Mutating a nanobody against an antibiotic biosynthesis monooxygenase

The target was a protein annotated as an antibiotic biosynthesis monooxygenase. The site was a mostly helical surface beside a strand, with acidic residues at one end, hydrophobic ones in the middle and arginines at the other end. Every complex here was modelled, so the binding outcomes are predictions too, rather than measurements.

Target sequence: MLINAVVYTVPEDRADEVERMFAELAAASRKEPGCLGYEVMRGGEGARGTFALFEKWRDQAALDEHMAAEHFIRLGLNGVRPIATGRTAVKGALVA

Starting nanobody: EVQLVESGGGLVQAGGSLRLSCVASGIDIDNQLMAWYRQPPGNERDWVATIFKSITNYADSVKGRFTVSRDNAKNTLYLQMNSLEPEDTATYYCWDDDRDIWGQGTLVTVSS

Co-folded model of the target and the binder:
Amino acid sequence: MLINAVVYTVPEDRADEVERMFAELAAASRKEPGCLGYEVMRGGEGARGTFALFEKWRDQAALDEHMAAEHFIRLGLNGVRPIATGRTAVKGALVA
Amino acid sequence: EVQLVESGGGLVQAGGSLRLSCVASGIDIDNQLMAWYRQPPGNERDWVATIFKSITNYADSVKGRFTVSRDNAKNTLYLQMNSLEPEDTATYYCWDDDRDIWGQGTLVTVSS
Repeated sequence: MLINAVVYTVPEDRADEVERMFAELAAASRKEPGCLGYEVMRGGEGARGTFALFEKWRDQAALDEHMAAEHFIRLGLNGVRPIATGRTAVKGALVA
Repeated sequence: EVQLVESGGGLVQAGGSLRLSCVASGIDIDNQLMAWYRQPPGNERDWVATIFKSITNYADSVKGRFTVSRDNAKNTLYLQMNSLEPEDTATYYCWDDDRDIWGQGTLVTVSS
């Protein structure tokens, strides 16, 4: 199992739009055979423009397939990323 | 010191063809998610094409006319543009996902 953890920062005045994009992206991603989980959180008070993604993939090949999927290209690459002011991603193993 | 350098832009007549190149240095483009974008004069930057491993995707406006490819031995990304239209006039940019870097752009002008 491969975990992809991503934190996005977006302008707060665009954050409602970004939340809708992430909701659609998560729903489509969960339908991928290699997706074992796809969770998105939005920051609370004082962090309403921050989003954190916790993605569970069967292996690297499954994540590679996700990065080529239509929903990732439309919503991730061409949706959220042009709006984002910051992005940090870490891949690793689930510890607990 | 990762750099992407686009070239191959120029003036071309409608219906013509042009091949753009994006030479990468400081990174190995093998297995990288890379893309072409374009910015028409006075407009925002638009996605054109994406390549990841052997998988390619295209914007509807260019599908069937443009082909993205890469030559890993030359560390170079290509965009073959056929059946060019005046609406394809733009500065074309190469982009690398992993480092979130852009080239300087190459201007393509399509005359009627």

Numbering is sequential along each chain, not by an antibody scheme. All mutations were in the nanobody, and residues numbered 60 to 91 below are the target's. Each mutant was built on and compared with the template, meaning the best design up to that point.

1. L33P with I55T ranked lower. Leu33 in CDR1 had rested on the target's Met67 and Phe72, and Ile55 in CDR2 on Ala68. The mutant could not be placed reliably, though both new side chains plausibly offered less hydrophobic cover.

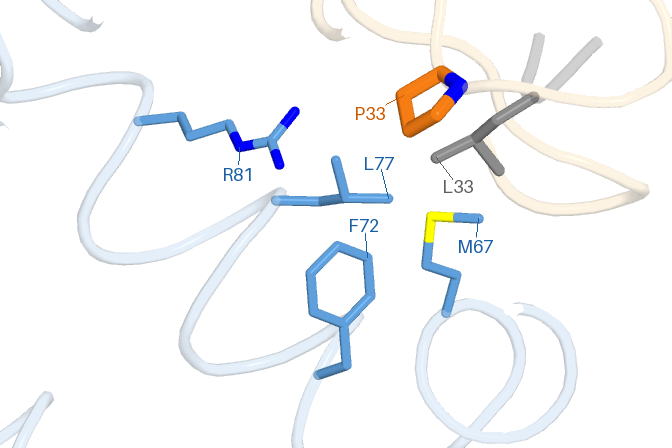
L33P near the target's Met67, Phe72, Leu77 and Arg81, with the old side chain gray, the new one orange and target residues blue. Each close-up shows one of several predicted models, with close polar atoms joined by dashes; some don't hold up in repeat predictions, and the text doesn't count them.

2. L33W with N57K weakened the modelled interaction. The binding position became uncertain. Tryptophan may have crowded leucine's space by Met67 and Phe72, or lysine may have been a poor substitute for CDR2's Asn57 against Ile73.

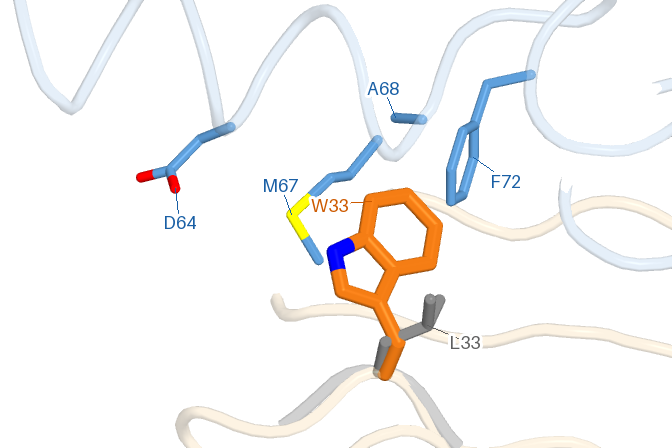
L33W laid onto the earlier pose, near the target's Asp64, Met67, Ala68 and Phe72.

3. For L33S with T50M, the predicted effect was negative. Serine put a small polar group where leucine had met hydrophobic surface, while Thr50 in CDR2 had only grazed Leu77. With no dependable complex to inspect, the lost leucine was only a suspect.

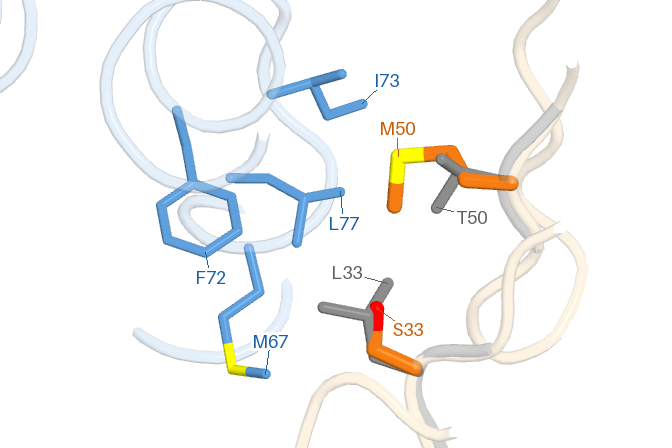
L33S and T50M laid onto the earlier pose, near the target's Met67, Phe72, Ile73 and Leu77.

4. L33A with F52Y ranked lower. Alanine shortened the side chain facing Met67 and Phe72, and tyrosine added a hydroxyl to the CDR2 ring lying against Asp64 and Met67. The model again found no convincing arrangement, and the starting nanobody remained the template.

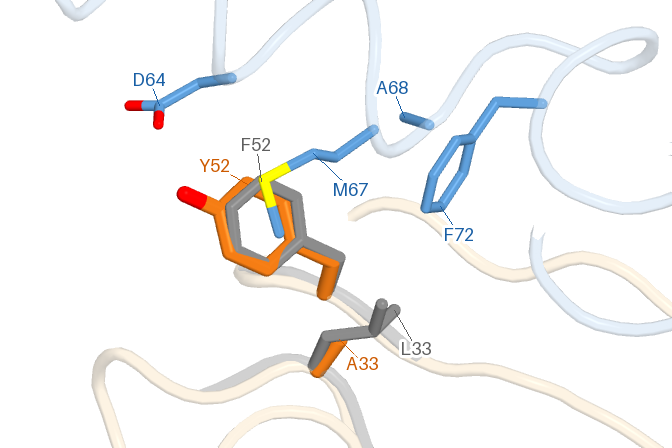
F52Y and L33A laid onto the earlier pose, near the target's Asp64, Met67, Ala68 and Phe72.

5. I55F with D98E made the modelled interaction much stronger. Where isoleucine had met only Ala68, Phe55 also covered Asp64 and Glu65. Position 98 in CDR3 made no lasting contact either way, so the broader ring was the likelier cause, though it was not tested alone. Nearby, Leu33 shifted from Phe72 to Leu77. This became the template.

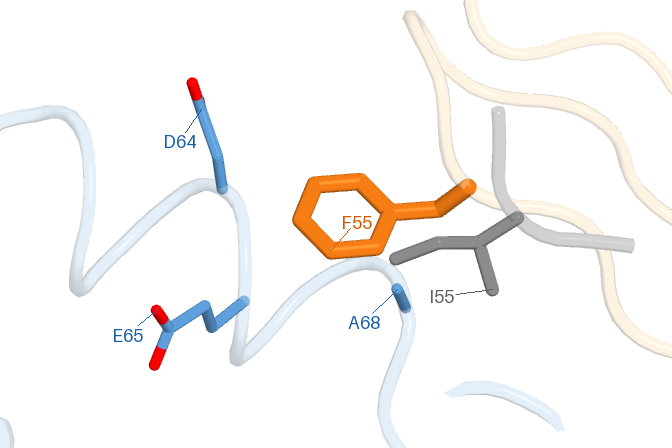
I55F beside the target's Asp64, Glu65 and Ala68.

6. K53H with D100Q ranked far lower. Lys53 in CDR2 had formed a salt bridge with Asp64, and Asp100 in CDR3 had just brushed Arg81. Both mutations removed a charge opposite to the neighbouring target residue's, but the complex was too uncertain to show whether that mattered.

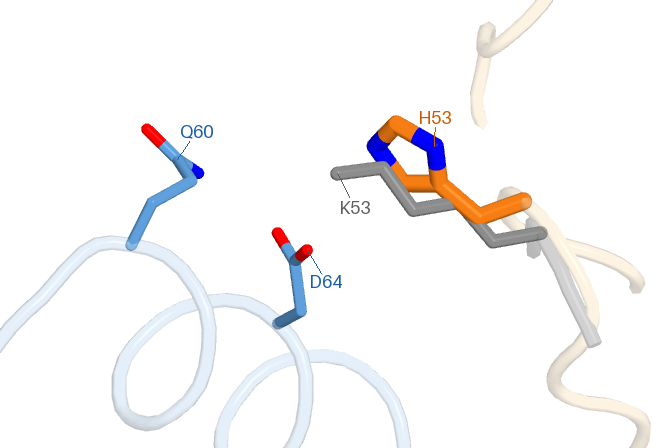
K53H near the target's Gln60 and Asp64.

7. K53A with D97N had a strongly negative predicted effect. Neither new residue could keep the old salt bridges, Lys53 to Asp64 and CDR3's Asp97 to Arg81. No trustworthy pose emerged, and the result did not establish that either bridge was required.

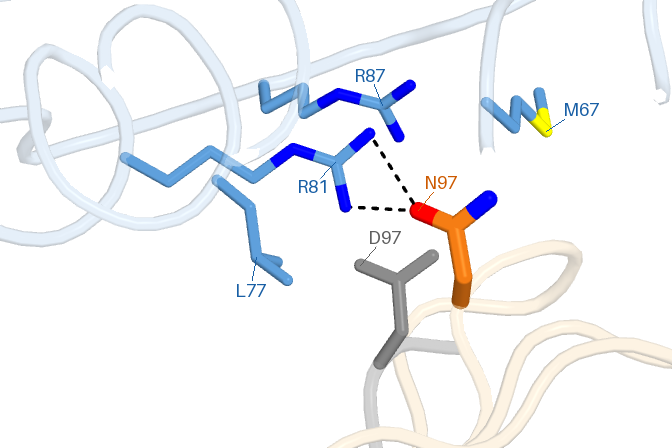
D97N near the target's Met67, Leu77, Arg81 and Arg87.

8. F52V with D97H ranked higher. The smaller Val52 still met Asp64 and Met67. His97 gave up aspartate's salt bridge but kept the backbone hydrogen bond to Arg81, lay against Leu77 and Arg87, and hydrogen bonded to both arginines. A polar ring plausibly suited this mixed surface. Although Lys53 lost its salt bridge and Phe55 left Ala68, both mutations entered the template.

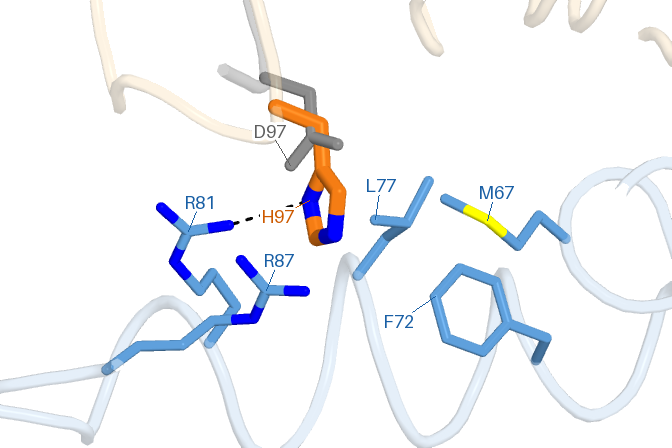
D97H among the target's Met67, Phe72, Leu77, Arg81 and Arg87.

9. T50M with F55R left the modelled interaction about the same. Met50 reached Leu77 more fully than threonine had, and Arg55 replaced the ring's contacts with a salt bridge to Glu65 and contact with Ala68. Framework Tyr37 traded its hydrogen bond to Asn78 for one to the Leu77 backbone. Gains and losses apparently cancelled, and the template stayed.

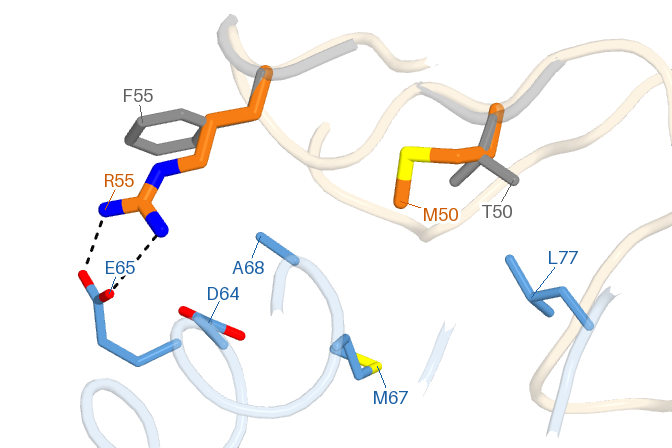
F55R and T50M near the target's Asp64, Glu65, Met67, Ala68 and Leu77, with the old binder laid onto the new pose.

10. F55Y with N57H ranked much lower. Tyr55 kept phenylalanine's contacts, reached Ala68 and added a hydrogen bond to Glu65. His57 still met Ile73 but lacked Asn57's hydrogen bond to the Ala68 backbone, which may have been the more valuable bond.

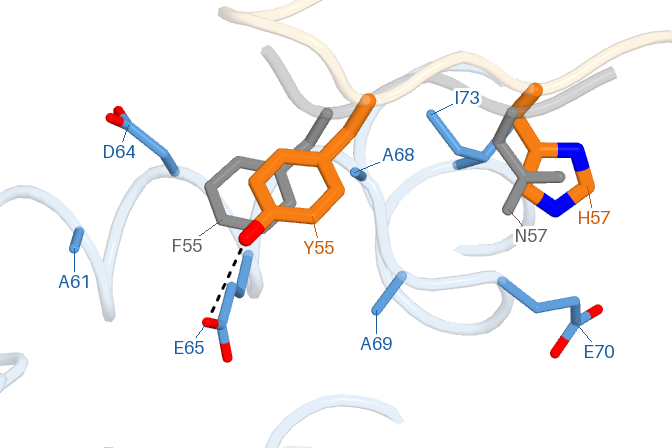
F55Y and N57H near the target's Asp64, Glu65, Ala68 and Ile73.

11. With T50I and N57K, the modelled interaction became far weaker. Ile50 settled against Ile73, and Lys57 touched Ala68 and Ile73, but the bond to the Ala68 backbone was again missing. New salt bridges from Glu98 to Arg87 and Lys91 did not compensate, adding to the suspicion that asparagine's short amide mattered.

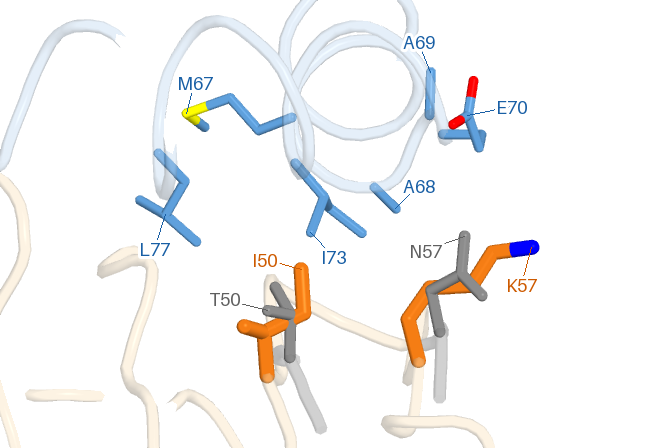
N57K and T50I near the target's Met67, Ala68, Ile73 and Leu77.

12. H97D with D100P had a roughly neutral predicted effect. Asp97 restored the Arg81 salt bridge in place of histidine's wider contacts, while Pro100 dropped Asp100's contact with Arg81. This hinted that Val52 had contributed to the gain in mutant 8, although the proline clouded the comparison. The template was unchanged.

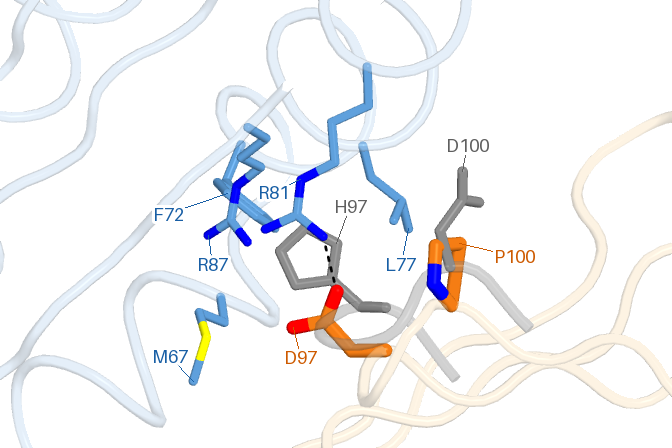
H97D and D100P near the target's Leu77, Arg81 and Arg87.

13. V52F with D100T ranked far lower. Phe52 met Asp64 and Met67 just as valine had, Thr100 hydrogen bonded to Arg81, and the Lys53 salt bridge returned. These contacts did not explain the drop, though extra bulk at 52 or lost charge at 100 could have contributed.

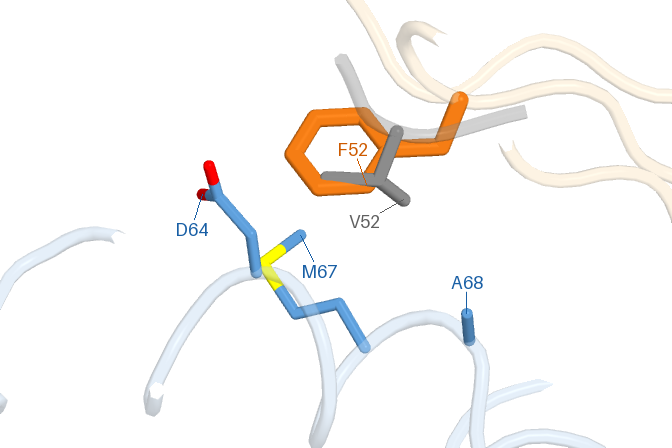
V52F beside the target's Asp64, Met67 and Ala68.

14. M34I with S54G ranked about level with the template. Neither position, in CDR1 and CDR2 respectively, engaged the target consistently before or after, which fitted the outcome. Neither mutation was kept.

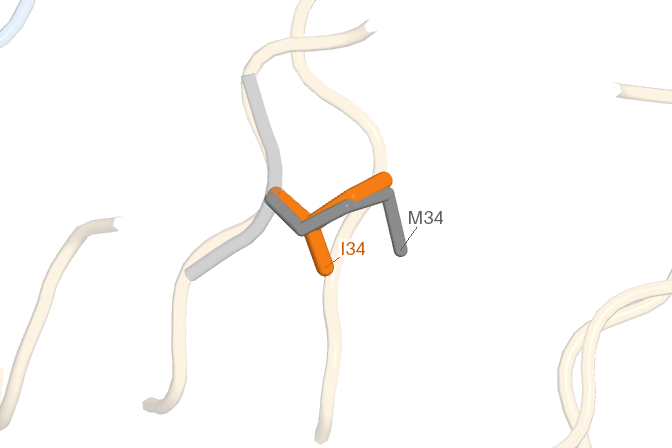
M34I, with no target residue close enough to be drawn.

15. F55L with D100T weakened the modelled interaction. Leu55 touched Asp64 and Glu65, as phenylalanine had, plus Ala68. Thr100 stayed against Arg81 and added a hydrogen bond. The contacts gave no clear reason, but leucine lacked the flat ring and threonine the negative charge.

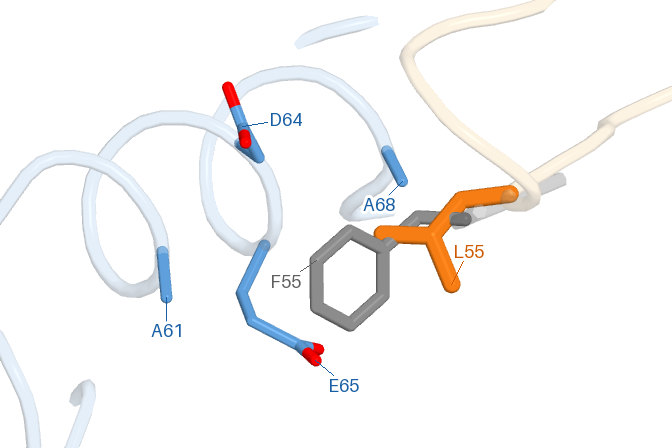
F55L beside the target's Ala61, Asp64, Glu65 and Ala68.

16. The predicted effect of L33M with H97Y was negative. Met33 added Phe72 to leucine's Met67 and Leu77 contacts. Tyr97 spread onto Met67 and Phe72 too, but lost histidine's side-chain hydrogen bond to Arg81. Both longer residues may have been competing for the same patch.

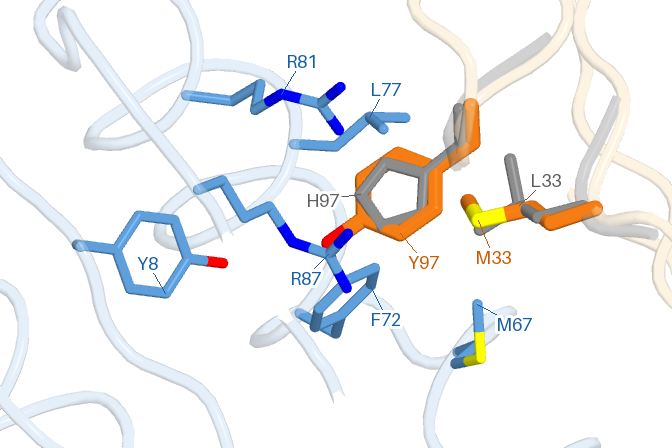
H97Y and L33M near the target's Met67, Phe72, Leu77, Arg81 and Arg87.

17. K53G with W95Y strengthened the modelled interaction. Gly53 only skimmed Asp64, where lysine had rested, and Tyr95 in CDR3 kept tryptophan's contact with Leu77 but not Arg81. Elsewhere, Leu33 regained Phe72, Val52 reached Ala68 and Glu98 formed a salt bridge with Arg87, while His97 lost its side-chain bond to Arg81. Less bulk may have let the neighbours settle better. This became the template.

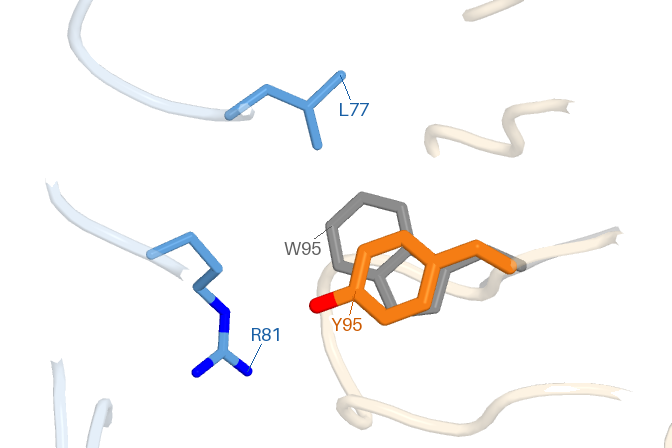
W95Y beside the target's Leu77 and Arg81.

18. G53M with F55L ranked lower. Met53 restored contact with Asp64, but Leu55 met only Glu65 and Ala68, where the ring had spanned Ala61, Asp64 and Glu65. His97 also lost its backbone bond to Arg81. Together with mutant 15, this suggested leucine covered the helix less well.

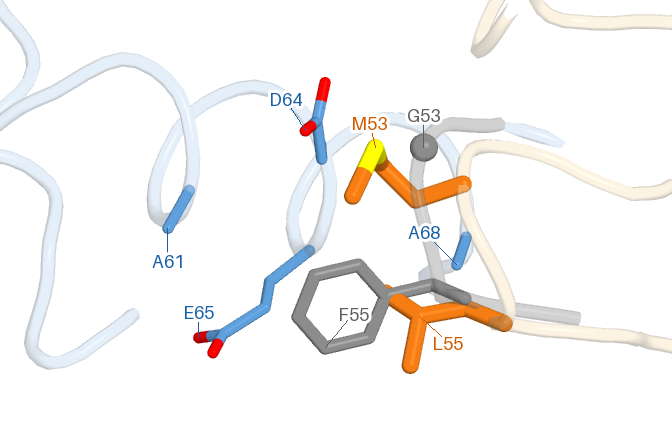
F55L and G53M near the target's Ala61, Asp64, Glu65 and Ala68.

19. F55E with Y95F made the modelled interaction much weaker. Glu55 touched only Ala68, plausibly repelled by Asp64 and Glu65, and Phe95 only grazed Leu77, which tyrosine had lain against. Renewed hydrogen bonds from His97 to both arginines did not make up for it.

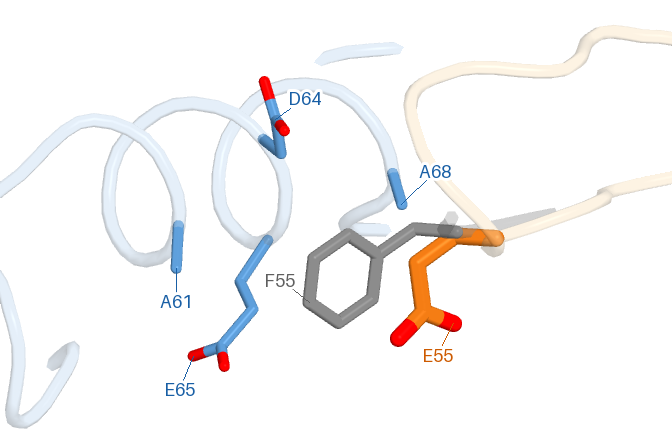
F55E near the target's Ala61, Asp64, Glu65 and Ala68.

The best design overall was mutant 17, carrying F52V, K53G, I55F, W95Y, D97H and D98E. It ranked far above the start, and its interface was predicted with confidence.

Final nanobody: EVQLVESGGGLVQAGGSLRLSCVASGIDIDNQLMAWYRQPPGNERDWVATIVGSFTNYADSVKGRFTVSRDNAKNTLYLQMNSLEPEDTATYYCYDHERDIWGQGTLVTVSS

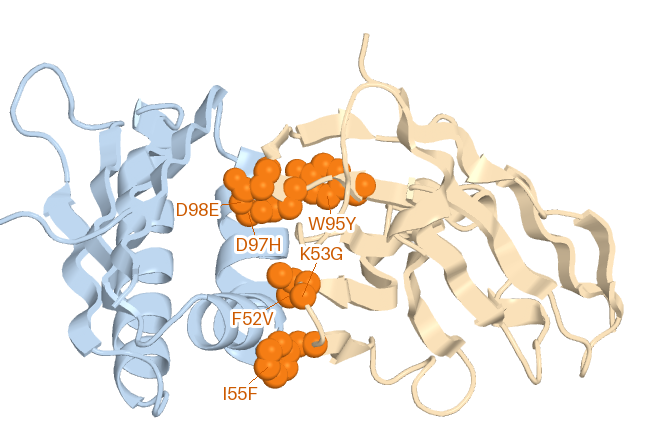
The final complex, with the target pale blue, the nanobody pale orange and side chains that differ from the start as orange spheres.

Mutations always came in pairs, so each preference was an inference. In the hydrophobic middle of the site, the predictions favored the nanobody's Leu33 against Met67, Phe72 and Leu77, with Tyr95 also on Leu77. Framework Trp47 lay against Ile73 and Asn78, and Tyr37 hydrogen bonded to Asn78, though neither was varied.

At the acidic end, they favored a compact hydrophobic Val52, a minimal Gly53, the flat ring of Phe55 across Ala61, Asp64 and Glu65, and the Asn57 amide bonded to the Ala68 backbone. At the arginine end, they favored His97 against Leu77 and Arg81, although aspartate remained a plausible alternative, with acidic Glu98 and Asp100 facing Arg87 and Arg81.

The predictions argued against replacing Leu33 or Asn57, against leucine or glutamate at 55, and against threonine at 100. They also gave little reason to chase salt bridges, since the best design did without those it had started with.